Scientist: The target is angiopoietin-like protein 8 isoform X3 from the axolotl, Ambystoma mexicanum. Its site is a surface formed by helices, and the binder is an 87-residue minibinder.

Target sequence: MLGRETQQLWLLGKQLKGSILELQTEEKSIQRQSADIRKAFDEVLEGHQALERHVRKLELRLNGEWRPAKQRRASYLSRLKTQTEQQNLTLRFLMDIVQHQQQQMAEQRQQLSQLQEQIPNHLATRLR

Starting binder sequence: SEEELKEALLDEIDFIEELVENEEDDEFVIFFVRQTAALVFLLLPKKKKKKFKKKAKKIIKKFKKKGSKRKKYAKEAKKVFKKALKR

Co-folded model of the target and the binder:
Amino acid sequence: MLGRETQQLWLLGKQLKGSILELQTEEKSIQRQSADIRKAFDEVLEGHQALERHVRKLELRLNGEWRPAKQRRASYLSRLKTQTEQQNLTLRFLMDIVQHQQQQMAEQRQQLSQLQEQIPNHLATRLR
Amino acid sequence: SEEELKEALLDEIDFIEELVENEEDDEFVIFFVRQTAALVFLLLPKKKKKKFKKKAKKIIKKFKKKGSKRKKYAKEAKKVFKKALKR
């Protein structure tokens, strides 16, 4: 009788410790991925801001030119603008991933909190 | 999606040579190369990230050199970044 209750508490404690460790490991993996995404976001944002300034400069110069050279410059300007649109899509994509990772972390923290609350309740019930 | 990002990234890699051909400022070319490298790094499997990061840093450092061979370095960057995206 005492042996079964002690084994059940031991097994429950082992299972709870295992579940907590798995959640902590997954949280660290998400944090590393989030750091990589934030670095990529910052680099793309810097490049996008620089490219937008450059596009505005070229548009002003192009409006002052009249020649076949203007047509070649206009084609290059159009390709620069295409790059800015791609950067906007990339920024939105990275933001969506960050939002999803924040939801995952919130769910994991809720699960961890629920597991940690179970340890004191089970011990209090069993050992009185 | 990851595949849409990969396609856009291949276009960005090709555009590095266009920037150099149009005689853009070194600072602007460096920003573009840095962002491209960061996106390639993000898409790489964990085992390949360390070696790629070292290669990308060397390429960026070469672009920072005054009087550099920018056309050569742009071709090197294209080769390294596209190879990293291959499986």

How do they meet?

Colleague: The binder lies along the target mainly through its first two helices. All structures and outcomes here are computed rather than measured, with each effect reflecting how a prediction rates the interface. Every round edits the best design so far, called the reference.

Scientist: We begin with E18->W/F41->Y. Binder E18 rests against target Y76 and forms a salt bridge with target R79, while binder F41 only grazes target D36. What happens?

Colleague: The pair is predicted to be damaging and is dropped. No reliable bound arrangement emerges, so contacts cannot explain the loss or single out either edit.

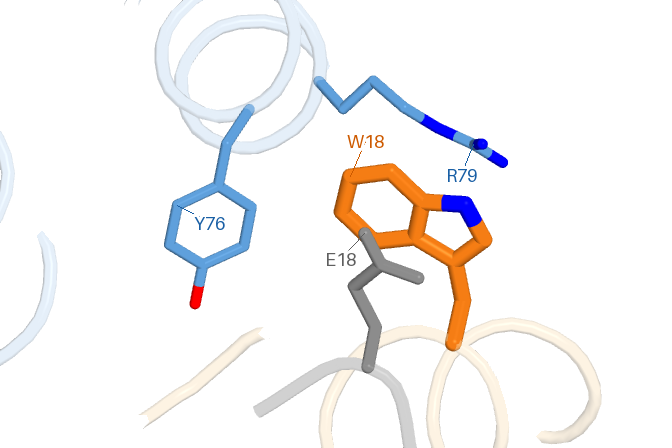
Binder E18->W beside target Y76 and R79, with the old side chain gray, the new one orange and target residues blue. These views use one predicted model apiece and draw its polar contacts as dashes; a bond that most other predictions lack is treated as absent in the text.

Scientist: What about N22->S? This first-helix asparagine leans on target Y76.

Colleague: It is predicted to be tolerated, with no real change, so the reference stays. Serine still meets Y76, suggesting a smaller residue suffices. In the binder's loop, E23 takes over E24's hydrogen bonds to target H54 and Y76.

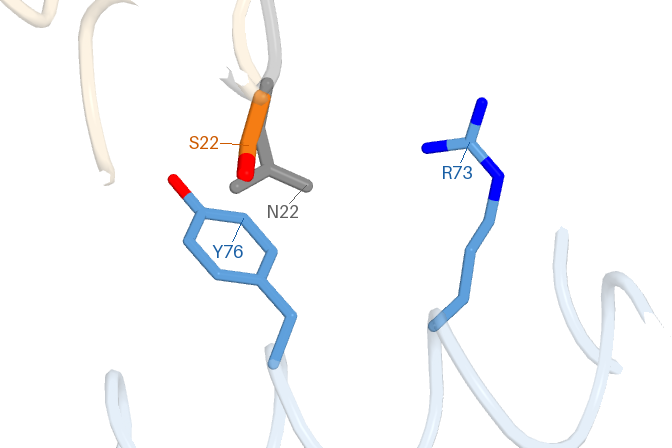
Binder N22->S with target R73 and Y76.

Scientist: Next is S1->I/E12->L/L39->A. Binder S1 brushes target F93, binder E12 skims target Q83, Q86 and Q87, and binder L39 sits against target V44 and T90.

Colleague: Together they are predicted to be damaging, and none is kept. The binder's placement becomes too uncertain to show why.

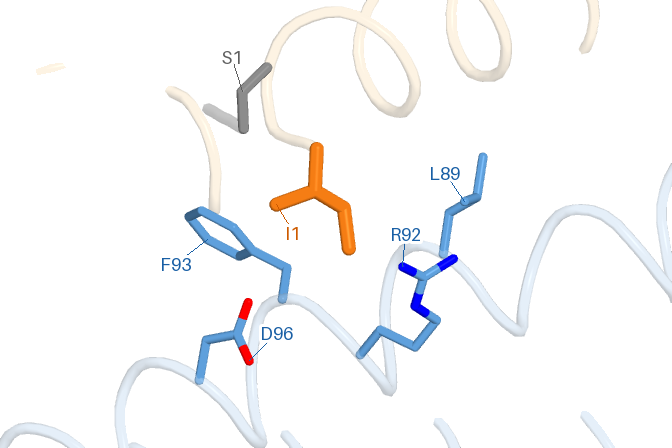
Binder S1->I with target L89, R92, F93 and D96.

Scientist: And E12->Q alone, changing that first-helix glutamate beside the target's glutamines?

Colleague: That edit is predicted to be advantageous and enters the reference. Q12 only lightly touches target Q83, and binder F31 loses target A50, so contacts offer little explanation. A neutral amide may be easier than a charge to shield from water here.

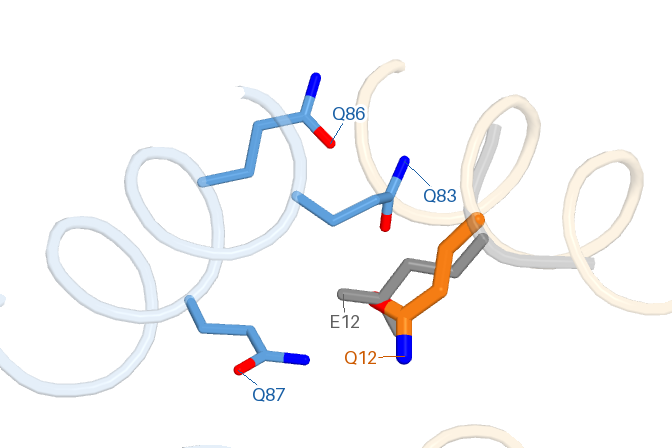
Binder E12->Q with target Q83, Q86 and Q87.

Scientist: F31->A removes a second-helix ring that now lies against target E46. Does that matter?

Colleague: Removal is predicted to be tolerated, though it is not adopted. Alanine makes no lasting target contact, and binder E23 again replaces E24 at target H54 and Y76. The ring appears dispensable.

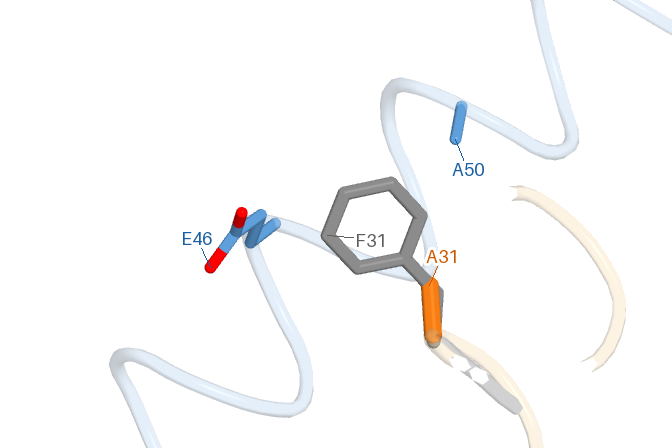
Binder F31->A with target E46 and A50.

Scientist: How does E4->W fare? Binder E4, early in the first helix, has no consistent contact with the target.

Colleague: Tryptophan is predicted to be advantageous and is carried forward. It settles against target L89, T90 and F93, while binder F31 regains target A50. The broad ring probably helps by covering a largely nonpolar patch that glutamate leaves unused.

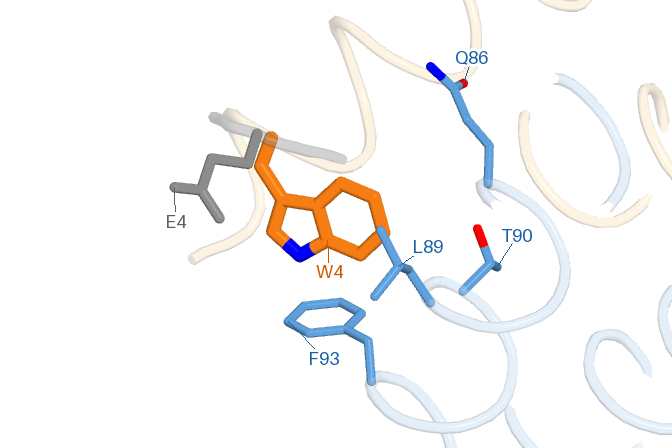
Binder E4->W with target Q86, L89, T90 and F93.

Scientist: E24->D shortens the binder loop residue that touches and hydrogen-bonds to target H54 and Y76. What follows?

Colleague: The shortening is predicted to be tolerated, leaving the reference as it is. D24 loses steady contact, but binder E23 engages target H54 and binder F15 reaches target Y76, which may compensate.

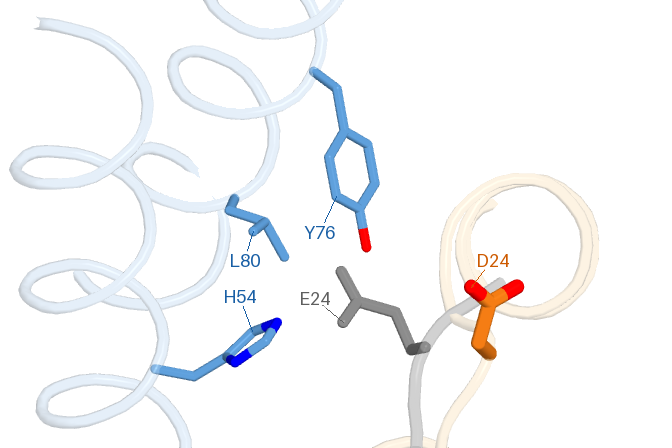
Binder E24->D with target H54, Y76 and L80.

Scientist: Now take E18->M/F41->W. Binder E18 still meets target Y76 and pairs with R79, and binder F41 now rests on target D36.

Colleague: This round is predicted to be advantageous, and both edits join the reference. M18 keeps both neighbours without the salt bridge, while W41 lies against D36 and hydrogen-bonds to it. Binder Q12 also gains a hydrogen bond to target Q83. Methionine's flexibility or tryptophan's ring NH could help, but their effects cannot be separated.

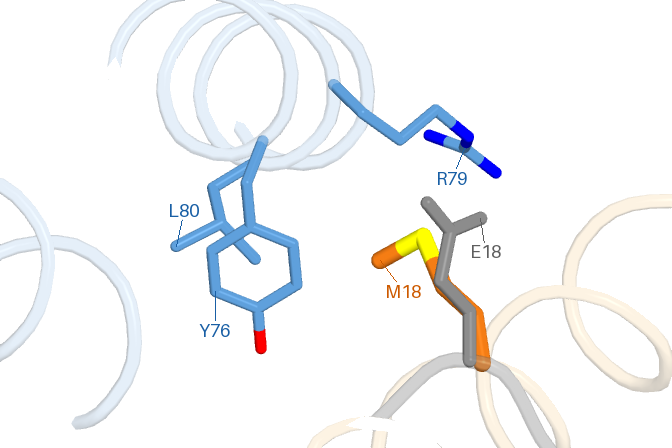
Binder E18->M with target Y76, R79 and L80.

Scientist: What of F31->S/L39->Y, in the second helix? Binder F31 covers target E46, G47 and A50, and binder L39 contacts target V44, T90 and L94.

Colleague: The combination is predicted to be tolerated but is not retained. S31 just grazes A50, while Y39 keeps V44 and L94 and hydrogen-bonds to T90. Gains may offset losses, or neither position may be very demanding.

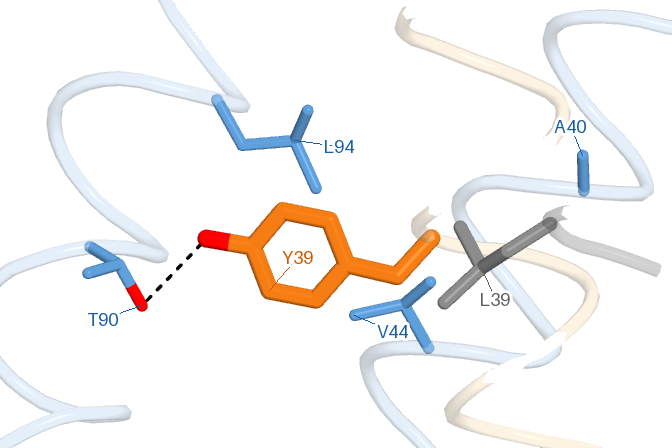
Binder L39->Y with target A40, V44, T90 and L94.

Scientist: K49->R changes a third-helix lysine that forms a salt bridge with target D36. Is there an effect?

Colleague: Little changes: arginine is predicted to be tolerated, and the reference keeps lysine. R49 hardly reaches D36, and binder W41 loses its hydrogen bond there, suggesting neither polar link is essential.

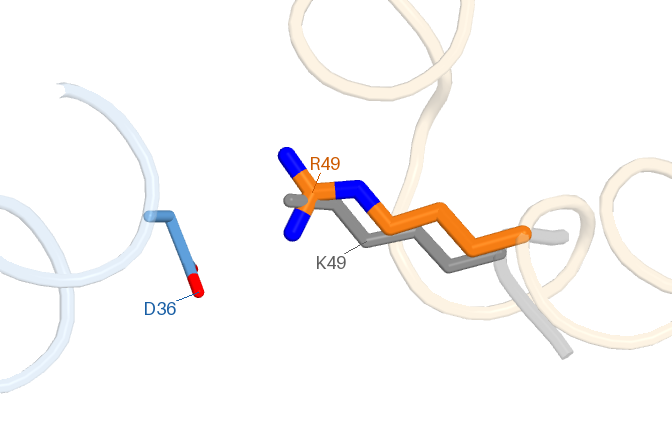
Binder K49->R with target D36.

Scientist: Then F15->V, where the binder's first helix sets a ring against target L80 and Q83?

Colleague: Valine is predicted to be damaging and is set aside. It keeps Q83 but loses L80, and binder F32 comes away from target G47 and Q87. A short, branched side chain probably fills this space poorly, and valine is also less suited to helices.

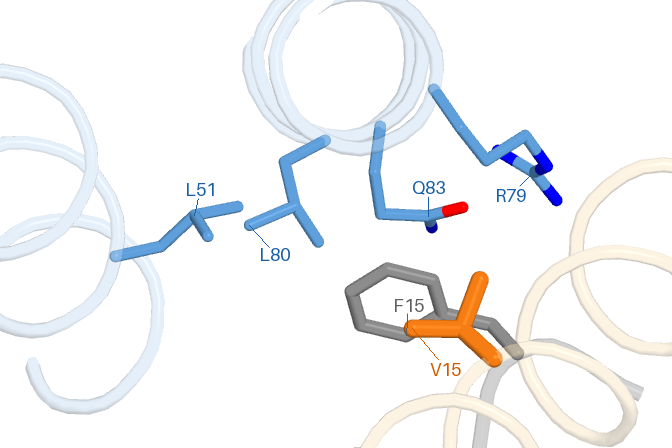
Binder F15->V with target L51, R79, L80 and Q83.

Scientist: And F15->Y, starting from those same contacts with target L80 and Q83?

Colleague: Tyrosine is predicted to be tolerated, without displacing the reference. It lies against target R79 and Q83 and hydrogen-bonds to R79's backbone. Since it too loses L80, aromatic bulk seems more important than that particular contact.

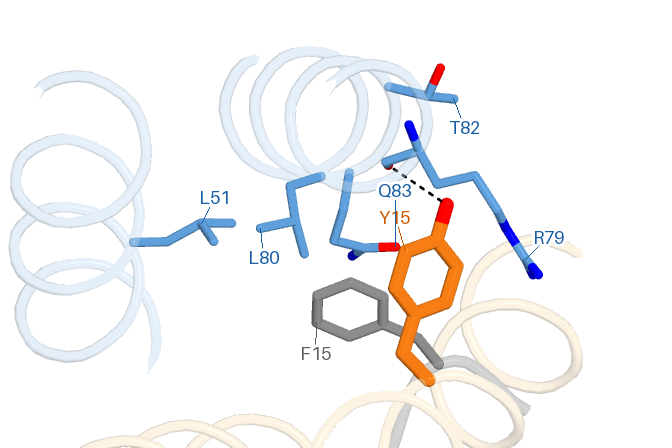
Binder F15->Y with target L51, R79, L80, T82 and Q83.

Scientist: Consider F15->Y/F31->L/L39->A. Binder F15 meets target L80 and Q83, binder F31 meets target E46, G47 and A50, and binder L39 meets target V44, T90 and L94.

Colleague: The set is predicted to be advantageous and becomes the reference. Y15 again bonds to target R79's backbone, while L31 and A39 make only glancing contact. Binder L5 gains target T90 and L94, and binder Q12 settles against target Q83. Smaller second-helix residues may let the first helix seat better, though no single edit can take the credit.

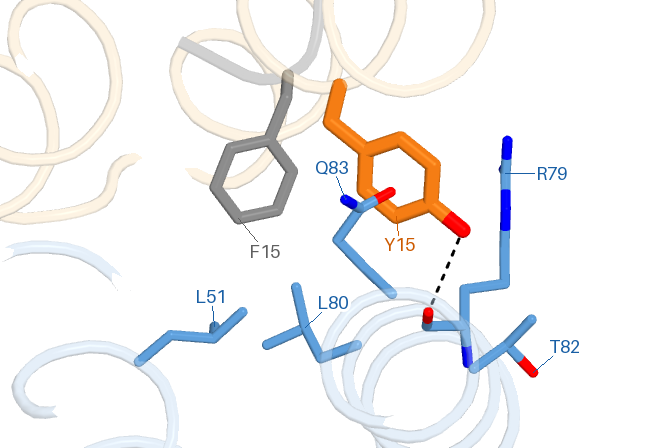
Binder F15->Y, part of a combined edit, with target L51, R79, L80, T82 and Q83.

Scientist: How about N22->D/Q35->M/L43->A? Binder N22 touches target Y76, and binder L43 brushes target I97. Binder Q35 sits against target V44 and G47, hydrogen-bonding to V44's backbone and to target Q87.

Colleague: These edits are predicted to be damaging and are discarded. D22 adds a salt bridge to target R79, A43 loses contact, and M35 touches target V44, G47 and H48 without hydrogen bonds. Binder Q12 and Y15 also lose their bonds to target Q83 and R79. Removing the amide at 35 is a plausible cause, but it is not isolated.

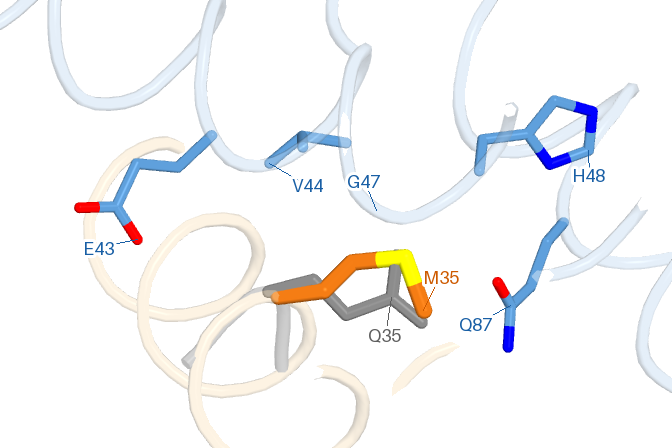
Binder Q35->M with target E43, V44, G47, H48 and Q87.

Scientist: Next comes A8->F/Y15->S/Q35->N. Binder A8 touches target Q86 and bonds to it through the backbone. Binder Y15 lies on target R79 and Q83, and binder Q35 links target V44 and Q87.

Colleague: This round is predicted to be severely damaging, so the reference stands. The binder shifts: F8 meets target L89 and F93, while binder W4 loses target L89 and T90. S15 hydrogen-bonds to target Q83, and N35 to target Q87 and the G47 backbone. F8 may crowd out W4, although the lost ring at 15 or shorter amide at 35 could also contribute.

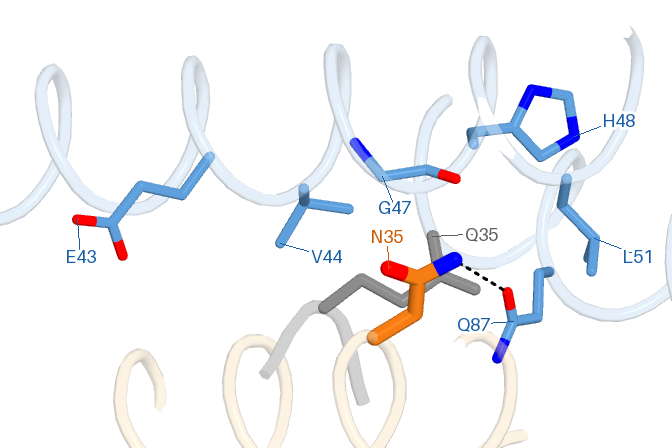
Binder Q35->N with target E43, V44, G47, H48, L51 and Q87.

Scientist: What happens with F32->N/L42->V? In the second helix, binder F32 leans on target Q83, and binder L42 sits among target I37, A40, F41, L94 and V98.

Colleague: The pair is predicted to be highly damaging and is not kept. N32 only skims target Q83 and Q87, and V42 retains just I37 and L94. Reduced hydrophobic packing is the likely reason, with each edit's share unknown.

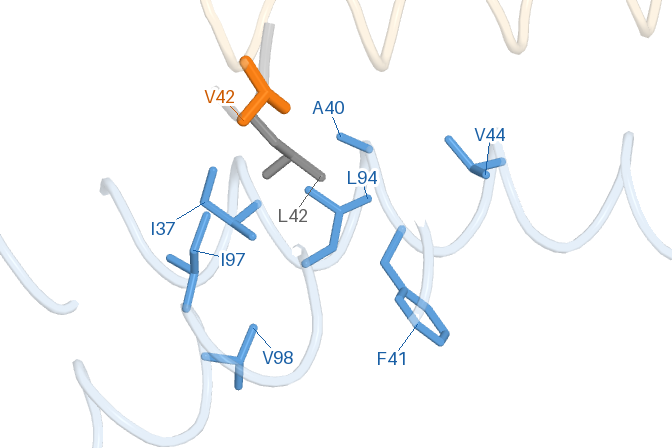
Binder L42->V with target I37, A40, F41, V44, L94, I97 and V98.

Scientist: And Q12->D? Binder Q12 now rests against target Q83 and Q87, with a hydrogen bond to Q83.

Colleague: Aspartate is predicted to be strongly damaging, so glutamine stays. D12 still bonds to Q83 but loses the packing, while binder Y15, F32 and Q35 also lose contacts. Taken with the starting glutamate, this suggests the position favors both reach and a neutral polar tip.

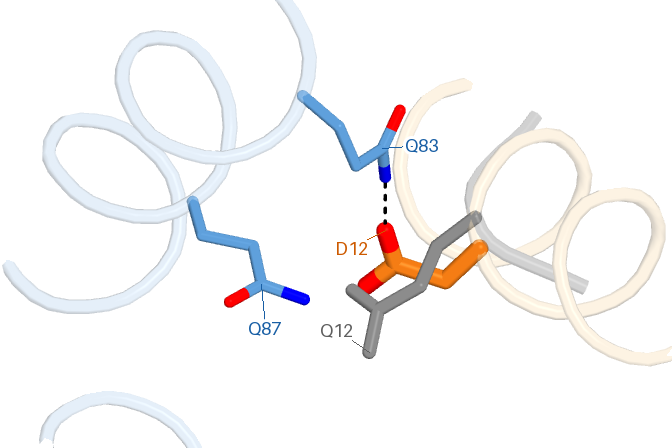
Binder Q12->D with target Q83 and Q87.

Scientist: N22->K puts a positive charge where the binder's asparagine touches target Y76. How does it do?

Colleague: Lysine is predicted to be tolerated, and the reference is unchanged. It keeps Y76 and approaches the positive target R79, where water may soften the repulsion.

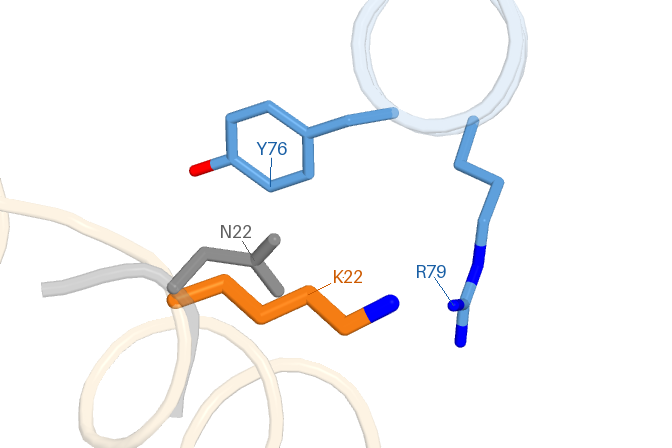
Binder N22->K with target Y76 and R79.

Scientist: What about N22->F, replacing that same neighbour of target Y76 with a ring?

Colleague: This too is predicted to be tolerated and is not adopted. F22 contacts Y76, and binder D25 gains a salt bridge with target K57. The Y76 contact seems to accept quite different side chains.

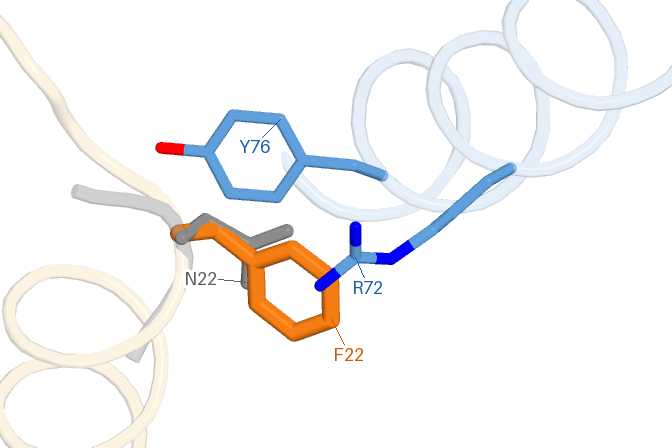
Binder N22->F with target R72 and Y76.

Scientist: Which design comes out best overall?

Colleague: The one carrying E4->W/E12->Q/F15->Y/E18->M/F31->L/L39->A/F41->W. Together these edits are predicted to be strongly advantageous over the start, and the interface is modelled with confidence.

Final binder sequence: SEEWLKEALLDQIDYIEMLVENEEDDEFVILFVRQTAAAVWLLLPKKKKKKFKKKAKKIIKKFKKKGSKRKKYAKEAKKVFKKALKR

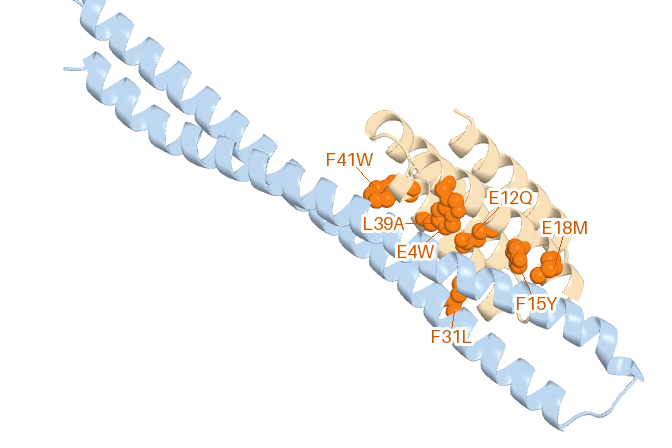
The whole final complex, with the target pale blue, the binder pale orange and side chains that differ from the start as orange spheres.

Scientist: So what does this target want from a binder?

Colleague: On the binder's first helix, the predictions favor tryptophan at 4 over target L89, T90 and F93, glutamine at 12 against target Q83 and Q87, and an aromatic ring at 15 beside Q83. Single edits support each of these.

The evidence from combined edits is less direct. It favors a small residue at binder position 8, methionine at 18 against target Y76 and R79, phenylalanine at 32, and glutamine at 35 bridging target V44 and Q87. It also favors tryptophan at 41 by target D36, and leucine at 42 in the hydrophobic cluster around target I37 and L94. Binder positions 22 and 31 appear permissive, and 39 can be small or large depending on the accompanying edits.

The predictions argue against an acid at binder position 12 or a small side chain at 15 and, more tentatively, against adding bulk at 8, replacing Q35, or shrinking F32 and L42 together.